Engineer: The target is a PilT protein domain protein from Caulobacteraceae.

Target sequence: MKLLLDTHALIWALGQSRRLPPRLAALLKDIDNEVFVSVACAYEIEFKRPRSAEIQLLPADIEDAVRQLDFAWLPIGVRHAVAAGRLPRQHGDPFDRLIAAQGLVENATVVTRDPQLVAYGVPTLW

Starting minibinder: GPQTERMLRSFVPFVAKAPAQDQLFGLVIHLRRLIRAEKNPEIKQRLKELKAETEAFFHAGSESTPDDEIRAIVDGQVDKAFEVLGVRKNQ

Analyst: All structures and binding effects here are computed, not measured.

Engineer: What does F25->D do in the binder's second helix?

Analyst: F25 rests against target A13, S17, L20, A25 and L28. The variant ranks far worse than the start, and its placement on the target is uncertain. A charged carboxylate probably cannot settle into this largely nonpolar patch.

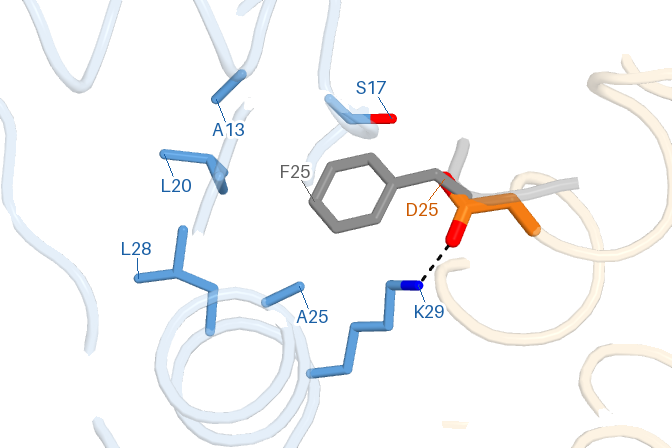
F25->D, with the old side chain gray, the new one orange, and target residues including A13, L20 and L28 blue. Only one of the repeated predictions is pictured each time, with dashes for its possible hydrogen bonds; the text goes by what most predictions agree on, which may be fewer bonds.

Engineer: And S62->T, in a binder loop?

Analyst: S62 only grazes target R18. Predicted binding is essentially unchanged. Threonine finds no consistent partner, so the position seems peripheral.

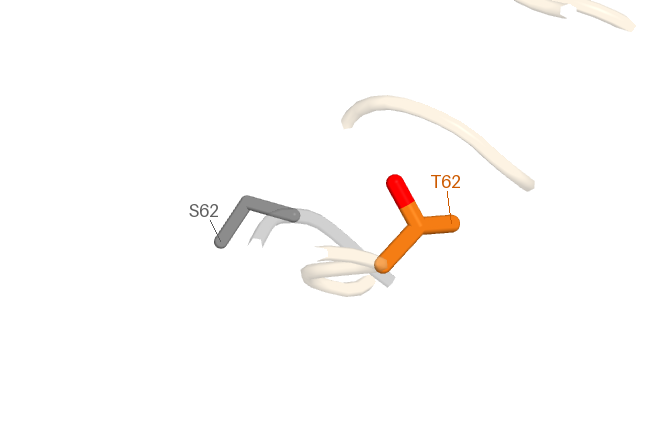
S62->T, with no target residue near enough to show.

Engineer: What about R33->G in the second helix?

Analyst: R33 lies against target R67 and D70 and hydrogen bonds to the R67 backbone. This variant ranks better and becomes the working design. Glycine hardly reaches D70, while binder R32 gains contact with target D30. Removing the repulsion between two neighboring arginines plausibly outweighs the lost hydrogen bond.

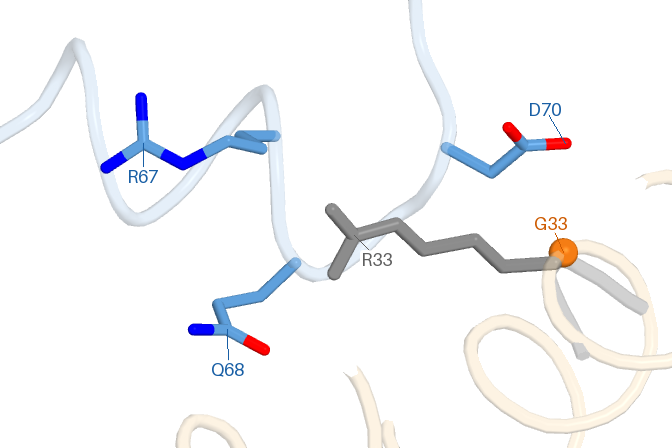
R33->G beside target R67, Q68 and D70.

Engineer: With G33 in place, how does S10->P fare in the first helix?

Analyst: S10 hydrogen bonds to target Q68 through both backbone and side chain. The variant ranks level with the working design. Proline merely brushes Q68, and binder I29 picks up target F71. The serine's bonds appear dispensable.

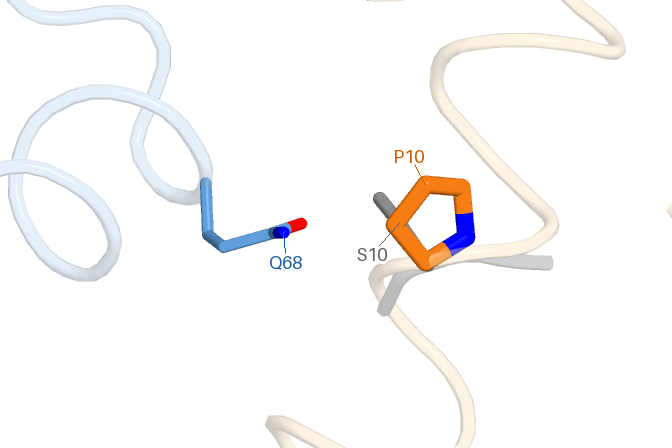
S10->P next to target Q68.

Engineer: What happens with D22->P in the second helix?

Analyst: D22 touches target G15 and hydrogen bonds to the backbone and side chain of S17. Predicted binding is weaker. Proline keeps the G15 contact and binder I29 gains target F71, but the S17 bonds disappear. That loss is the likely cause, though proline may also strain the helix.

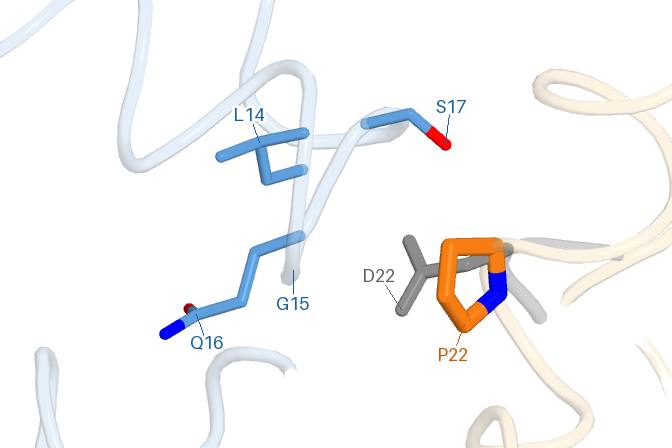
D22->P near target G15, Q16 and S17.

Engineer: Farther along that helix, what about R36->V?

Analyst: R36 forms a salt bridge with target D70, touches I31 and hydrogen bonds to its backbone. The variant ranks worse. Valine retains only a faint contact with I31, and is presumably too short and nonpolar to engage D70.

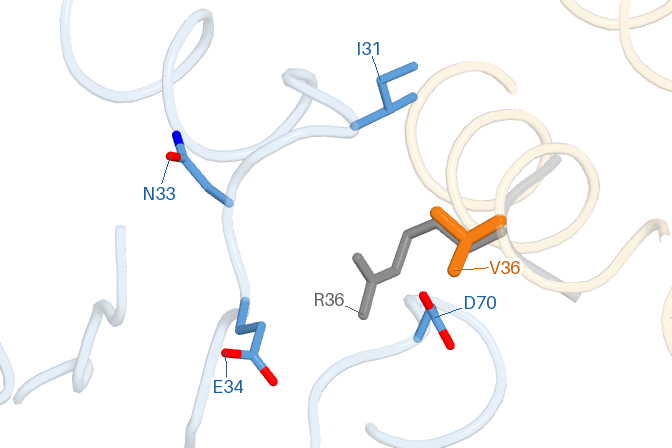
R36->V with target I31, N33, E34 and D70.

Engineer: How does F25->Q compare?

Analyst: In the working design, this second-helix ring meets target A13, S17, L20 and A25. Predicted binding weakens. Glutamine hydrogen bonds to target K29 and the S17 backbone but abandons A13, L20 and A25. Contacts shift elsewhere too, with binder F14 trading target A65 and Q68 for L14. Taken with the aspartate result, this suggests that polar groups are a poor substitute for the ring's nonpolar surface.

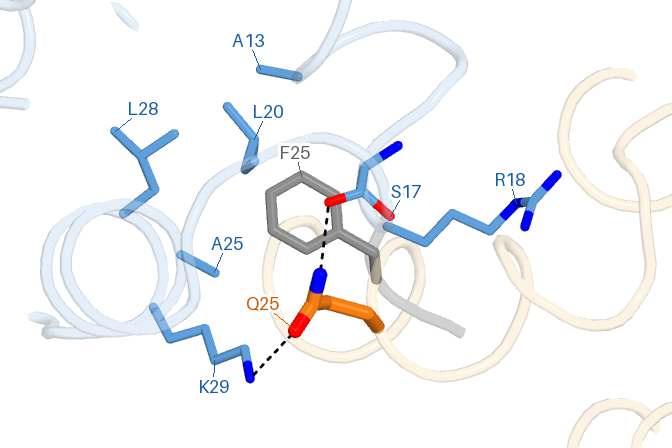
F25->Q among target A13, S17, L20, A25 and K29.

Engineer: What does F58->W do in the third helix?

Analyst: F58 makes marginal contact with target K29. The ranking stays about the same. Tryptophan lies against target R18 and hydrogen bonds to it through its own backbone. Among other shifts, binder Q21 loses R18 and binder F25 loses target A13, so gains and losses may cancel.

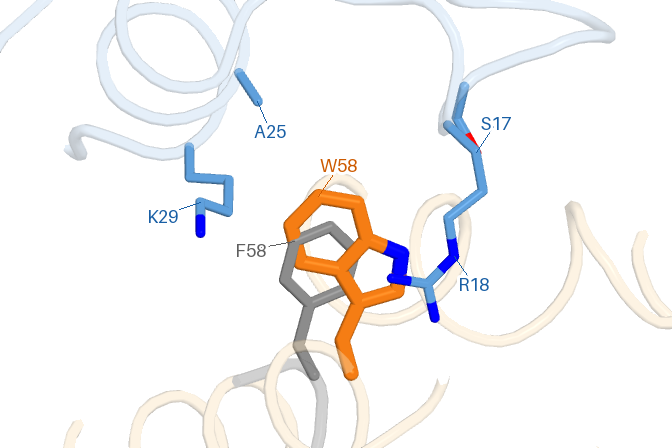
F58->W near target S17, R18, A25 and K29.

Engineer: And F14->Q, in the first helix?

Analyst: F14 covers target P59, A65 and Q68. Predicted binding is far weaker. Glutamine holds only Q68, although binder I29 gains target F71. The ring probably supplies a second hydrophobic anchor that a polar amide cannot provide.

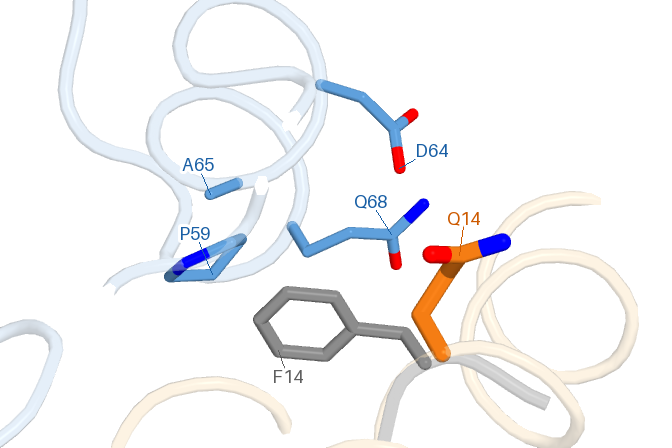
F14->Q facing target P59, A65 and Q68.

Engineer: What comes of E55->Q in the third helix?

Analyst: E55 just skims target K29. The variant ranks alongside the working design. Glutamine skims K29 as well, suggesting that the negative charge contributes little.

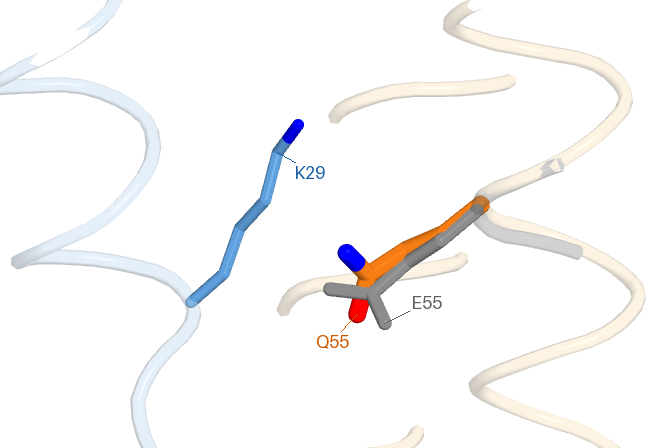
E55->Q beside target K29.

Engineer: What about R32->Y in the second helix?

Analyst: R32 contacts target K29, D30 and I31, hydrogen bonds to the backbones of D30, N33 and D70, and forms a salt bridge with D70. This replacement ranks far worse, and no reliable bound arrangement emerges. Tyrosine lacks both the charge and the spread of hydrogen bond donors that seem to hold this site together.

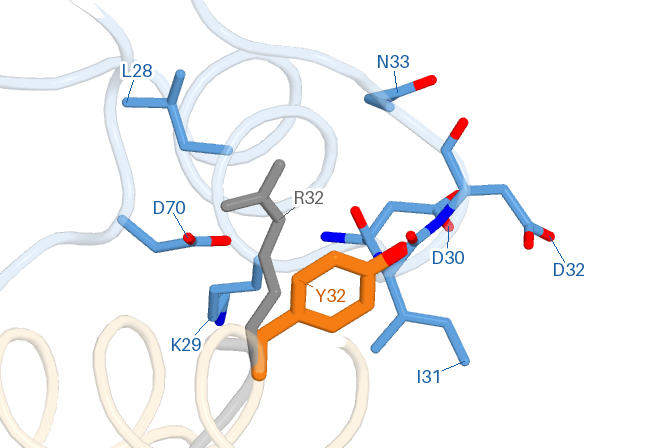
R32->Y overlaid on the earlier design's pose, with target D30, I31, N33 and D70.

Engineer: How does the loop replacement E63->F fare?

Analyst: E63 has only a glancing contact with target R18. There is no appreciable change in predicted binding. Phenylalanine makes no lasting target contact, which fits a loop lying outside the main interface.

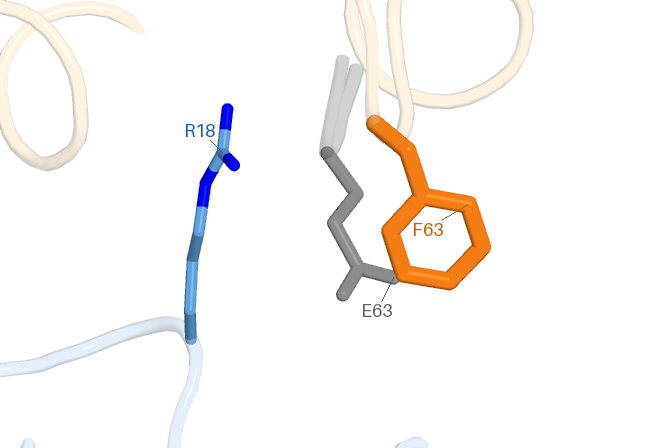
E63->F with target R18.

Engineer: Back in the third helix, what does E55->Y do?

Analyst: The glutamate sits at the fringe of target K29, and replacing it leaves the ranking about where it was. Tyrosine leans on K29, while binder Q21 and D22 gain hydrogen bonds to target R18 and the Q16 backbone, respectively. Lost packing against target A13, R18 and I31 may offset those additions.

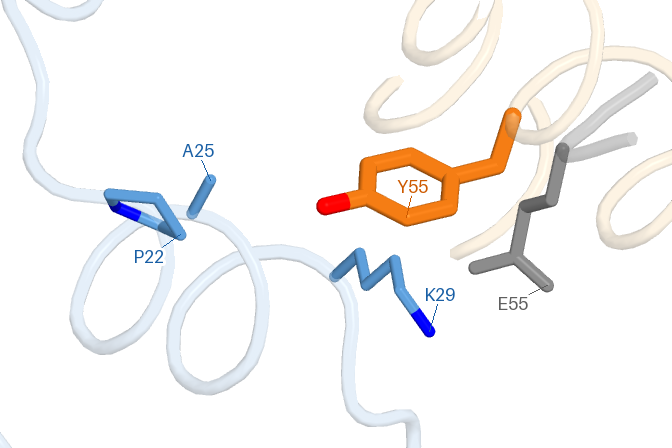
E55->Y near target P22, A25 and K29.

Engineer: And I29->L in the second helix?

Analyst: Binder I29 nestles against target L28, K29 and L69. Predicted binding is stronger, so L29 joins G33 in the working design. Leucine keeps those partners and adds target F71. Binder H30 also gains a hydrogen bond to target Q68, while binder R32 loses its packing against target D30. Isoleucine reaches F71 in several variants that rank no better, so that contact alone is an unlikely explanation. Leucine's shape may fit more comfortably, and it generally favors helices more.

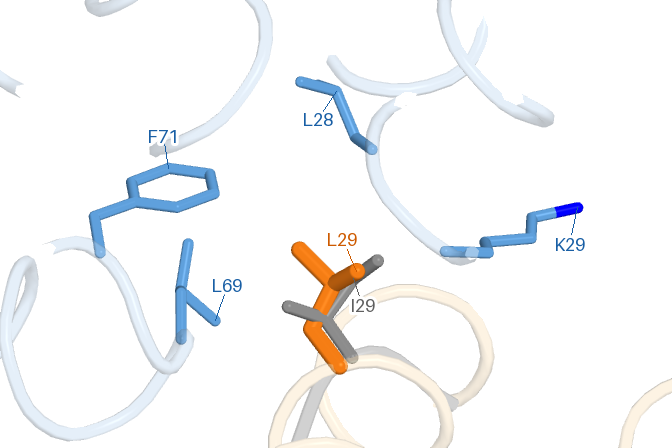
I29->L among target L28, K29, L69 and F71.

Engineer: From there, what does G26->F do in the same helix?

Analyst: G26 scarcely meets target L69. The variant ranks on a par with the new working design. The ring contacts target L14 and L69, so there appears to be room for it, but the contacts do not explain why it brings no benefit.

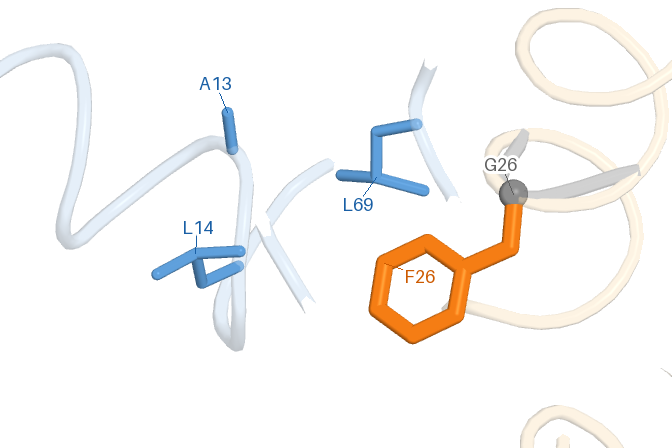
G26->F beside target A13, L14 and L69.

Engineer: What happens with R32->D?

Analyst: From the second helix, R32 now hydrogen bonds to the backbones of target L28, D30, N33 and D70, touches K29 and I31, and pairs with the charge of D70. Predicted binding becomes far weaker, with no dependable placement of the binder. Aspartate cannot donate those bonds and may repel D70. Like tyrosine, it points to a need for arginine's donors and positive charge.

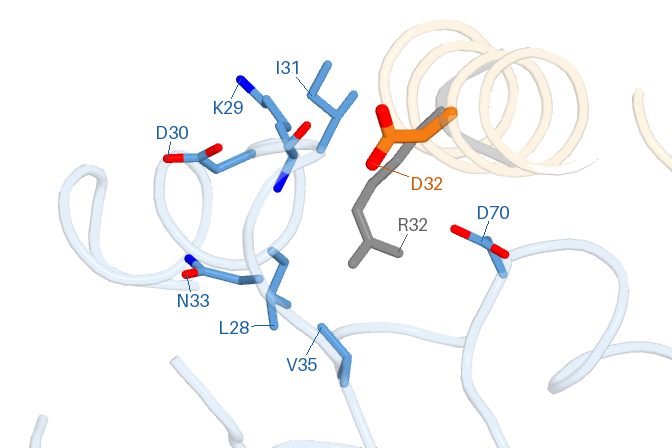
R32->D overlaid on the earlier design's pose, with target L28, D30, N33 and D70.

Engineer: How about G26->K?

Analyst: This second-helix glycine offers only slight contact with target L69. The ranking holds roughly steady. Lysine lies along L69 and hydrogen bonds to the target L14 backbone, while binder D22 loses target G15. The position seems to accept quite different side chains without rewarding them.

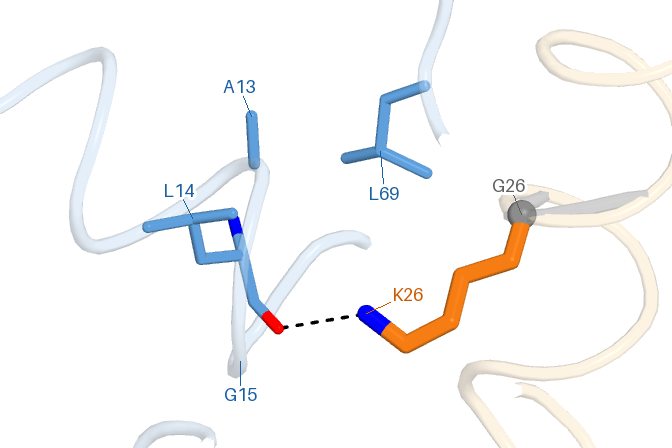
G26->K near target L14, G15 and L69.

Engineer: What does Q21->F do, early in the second helix?

Analyst: Q21 rests on target R18. Predicted binding is much the same. Phenylalanine keeps R18 and adds target S17, so this edge probably accommodates either a polar or an aromatic neighbor.

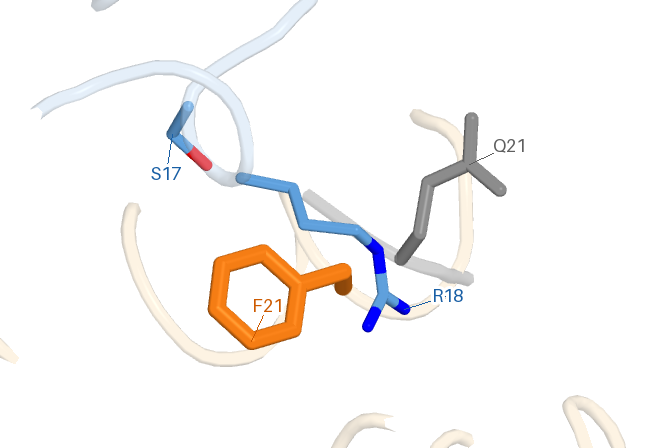
Q21->F next to target S17 and R18.

Engineer: And R36->H, toward that helix's other end?

Analyst: In the working design, R36 makes a salt bridge with target D70. The variant ranks about equally and is not carried forward. Histidine hydrogen bonds to D70 and the target I31 backbone, and lies against I31. Binder F25, R32 and K48 also gain contacts. Since valine ranks worse here, a polar link to D70 may matter more than a full positive charge.

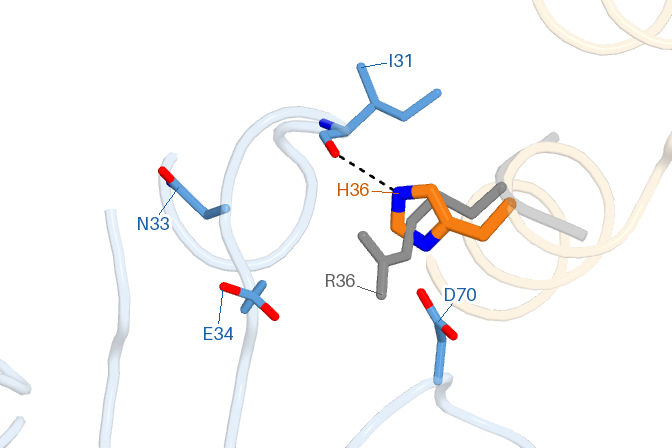
R36->H with target I31, N33, E34 and D70.

Engineer: Which design ranks best overall?

Analyst: The one carrying R33->G and I29->L, which ranks far better than the start and has a confidently predicted interface.

Final sequence: GPQTERMLRSFVPFVAKAPAQDQLFGLVLHLRGLIRAEKNPEIKQRLKELKAETEAFFHAGSESTPDDEIRAIVDGQVDKAFEVLGVRKNQ

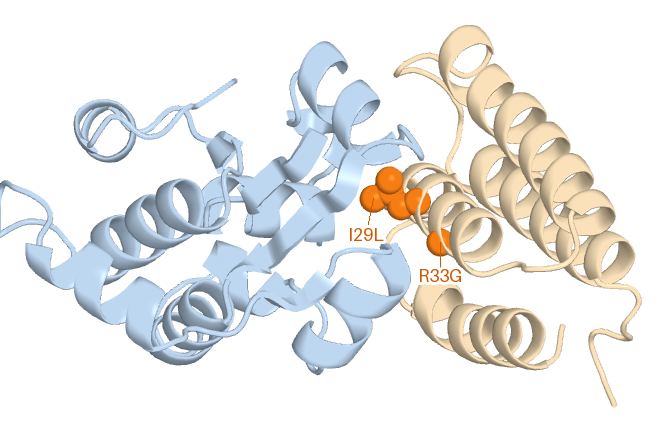
The final complex, with the target pale blue, the binder pale orange, and the replacements R33->G and I29->L as orange spheres.

Engineer: What does this target want from a binder?

Analyst: The predictions favor hydrophobic anchors flanked by specific polar contacts, mostly on the binder's second helix. Phenylalanine at 25 covers target A13, L20 and A25, leucine at 29 fits against target L28, L69 and F71, and phenylalanine at 14 extends the interface to target A65 and Q68.

Among the polar positions, they favor arginine at 32 for target D70 and the nearby backbone, and aspartate at 22 for target S17. Position 36 does best with a side chain that can bond to D70, such as arginine or histidine. At 33, glycine is preferred to an arginine close to target R67.

The predictions argue against polar replacements at binder positions 14 and 25, tyrosine or aspartate at 32, proline at 22 and valine at 36. The replacements at 10, 21, 26, 55, 58, 62 and 63 make little difference, even when they add contacts, so touching more of the target does not by itself strengthen predicted binding.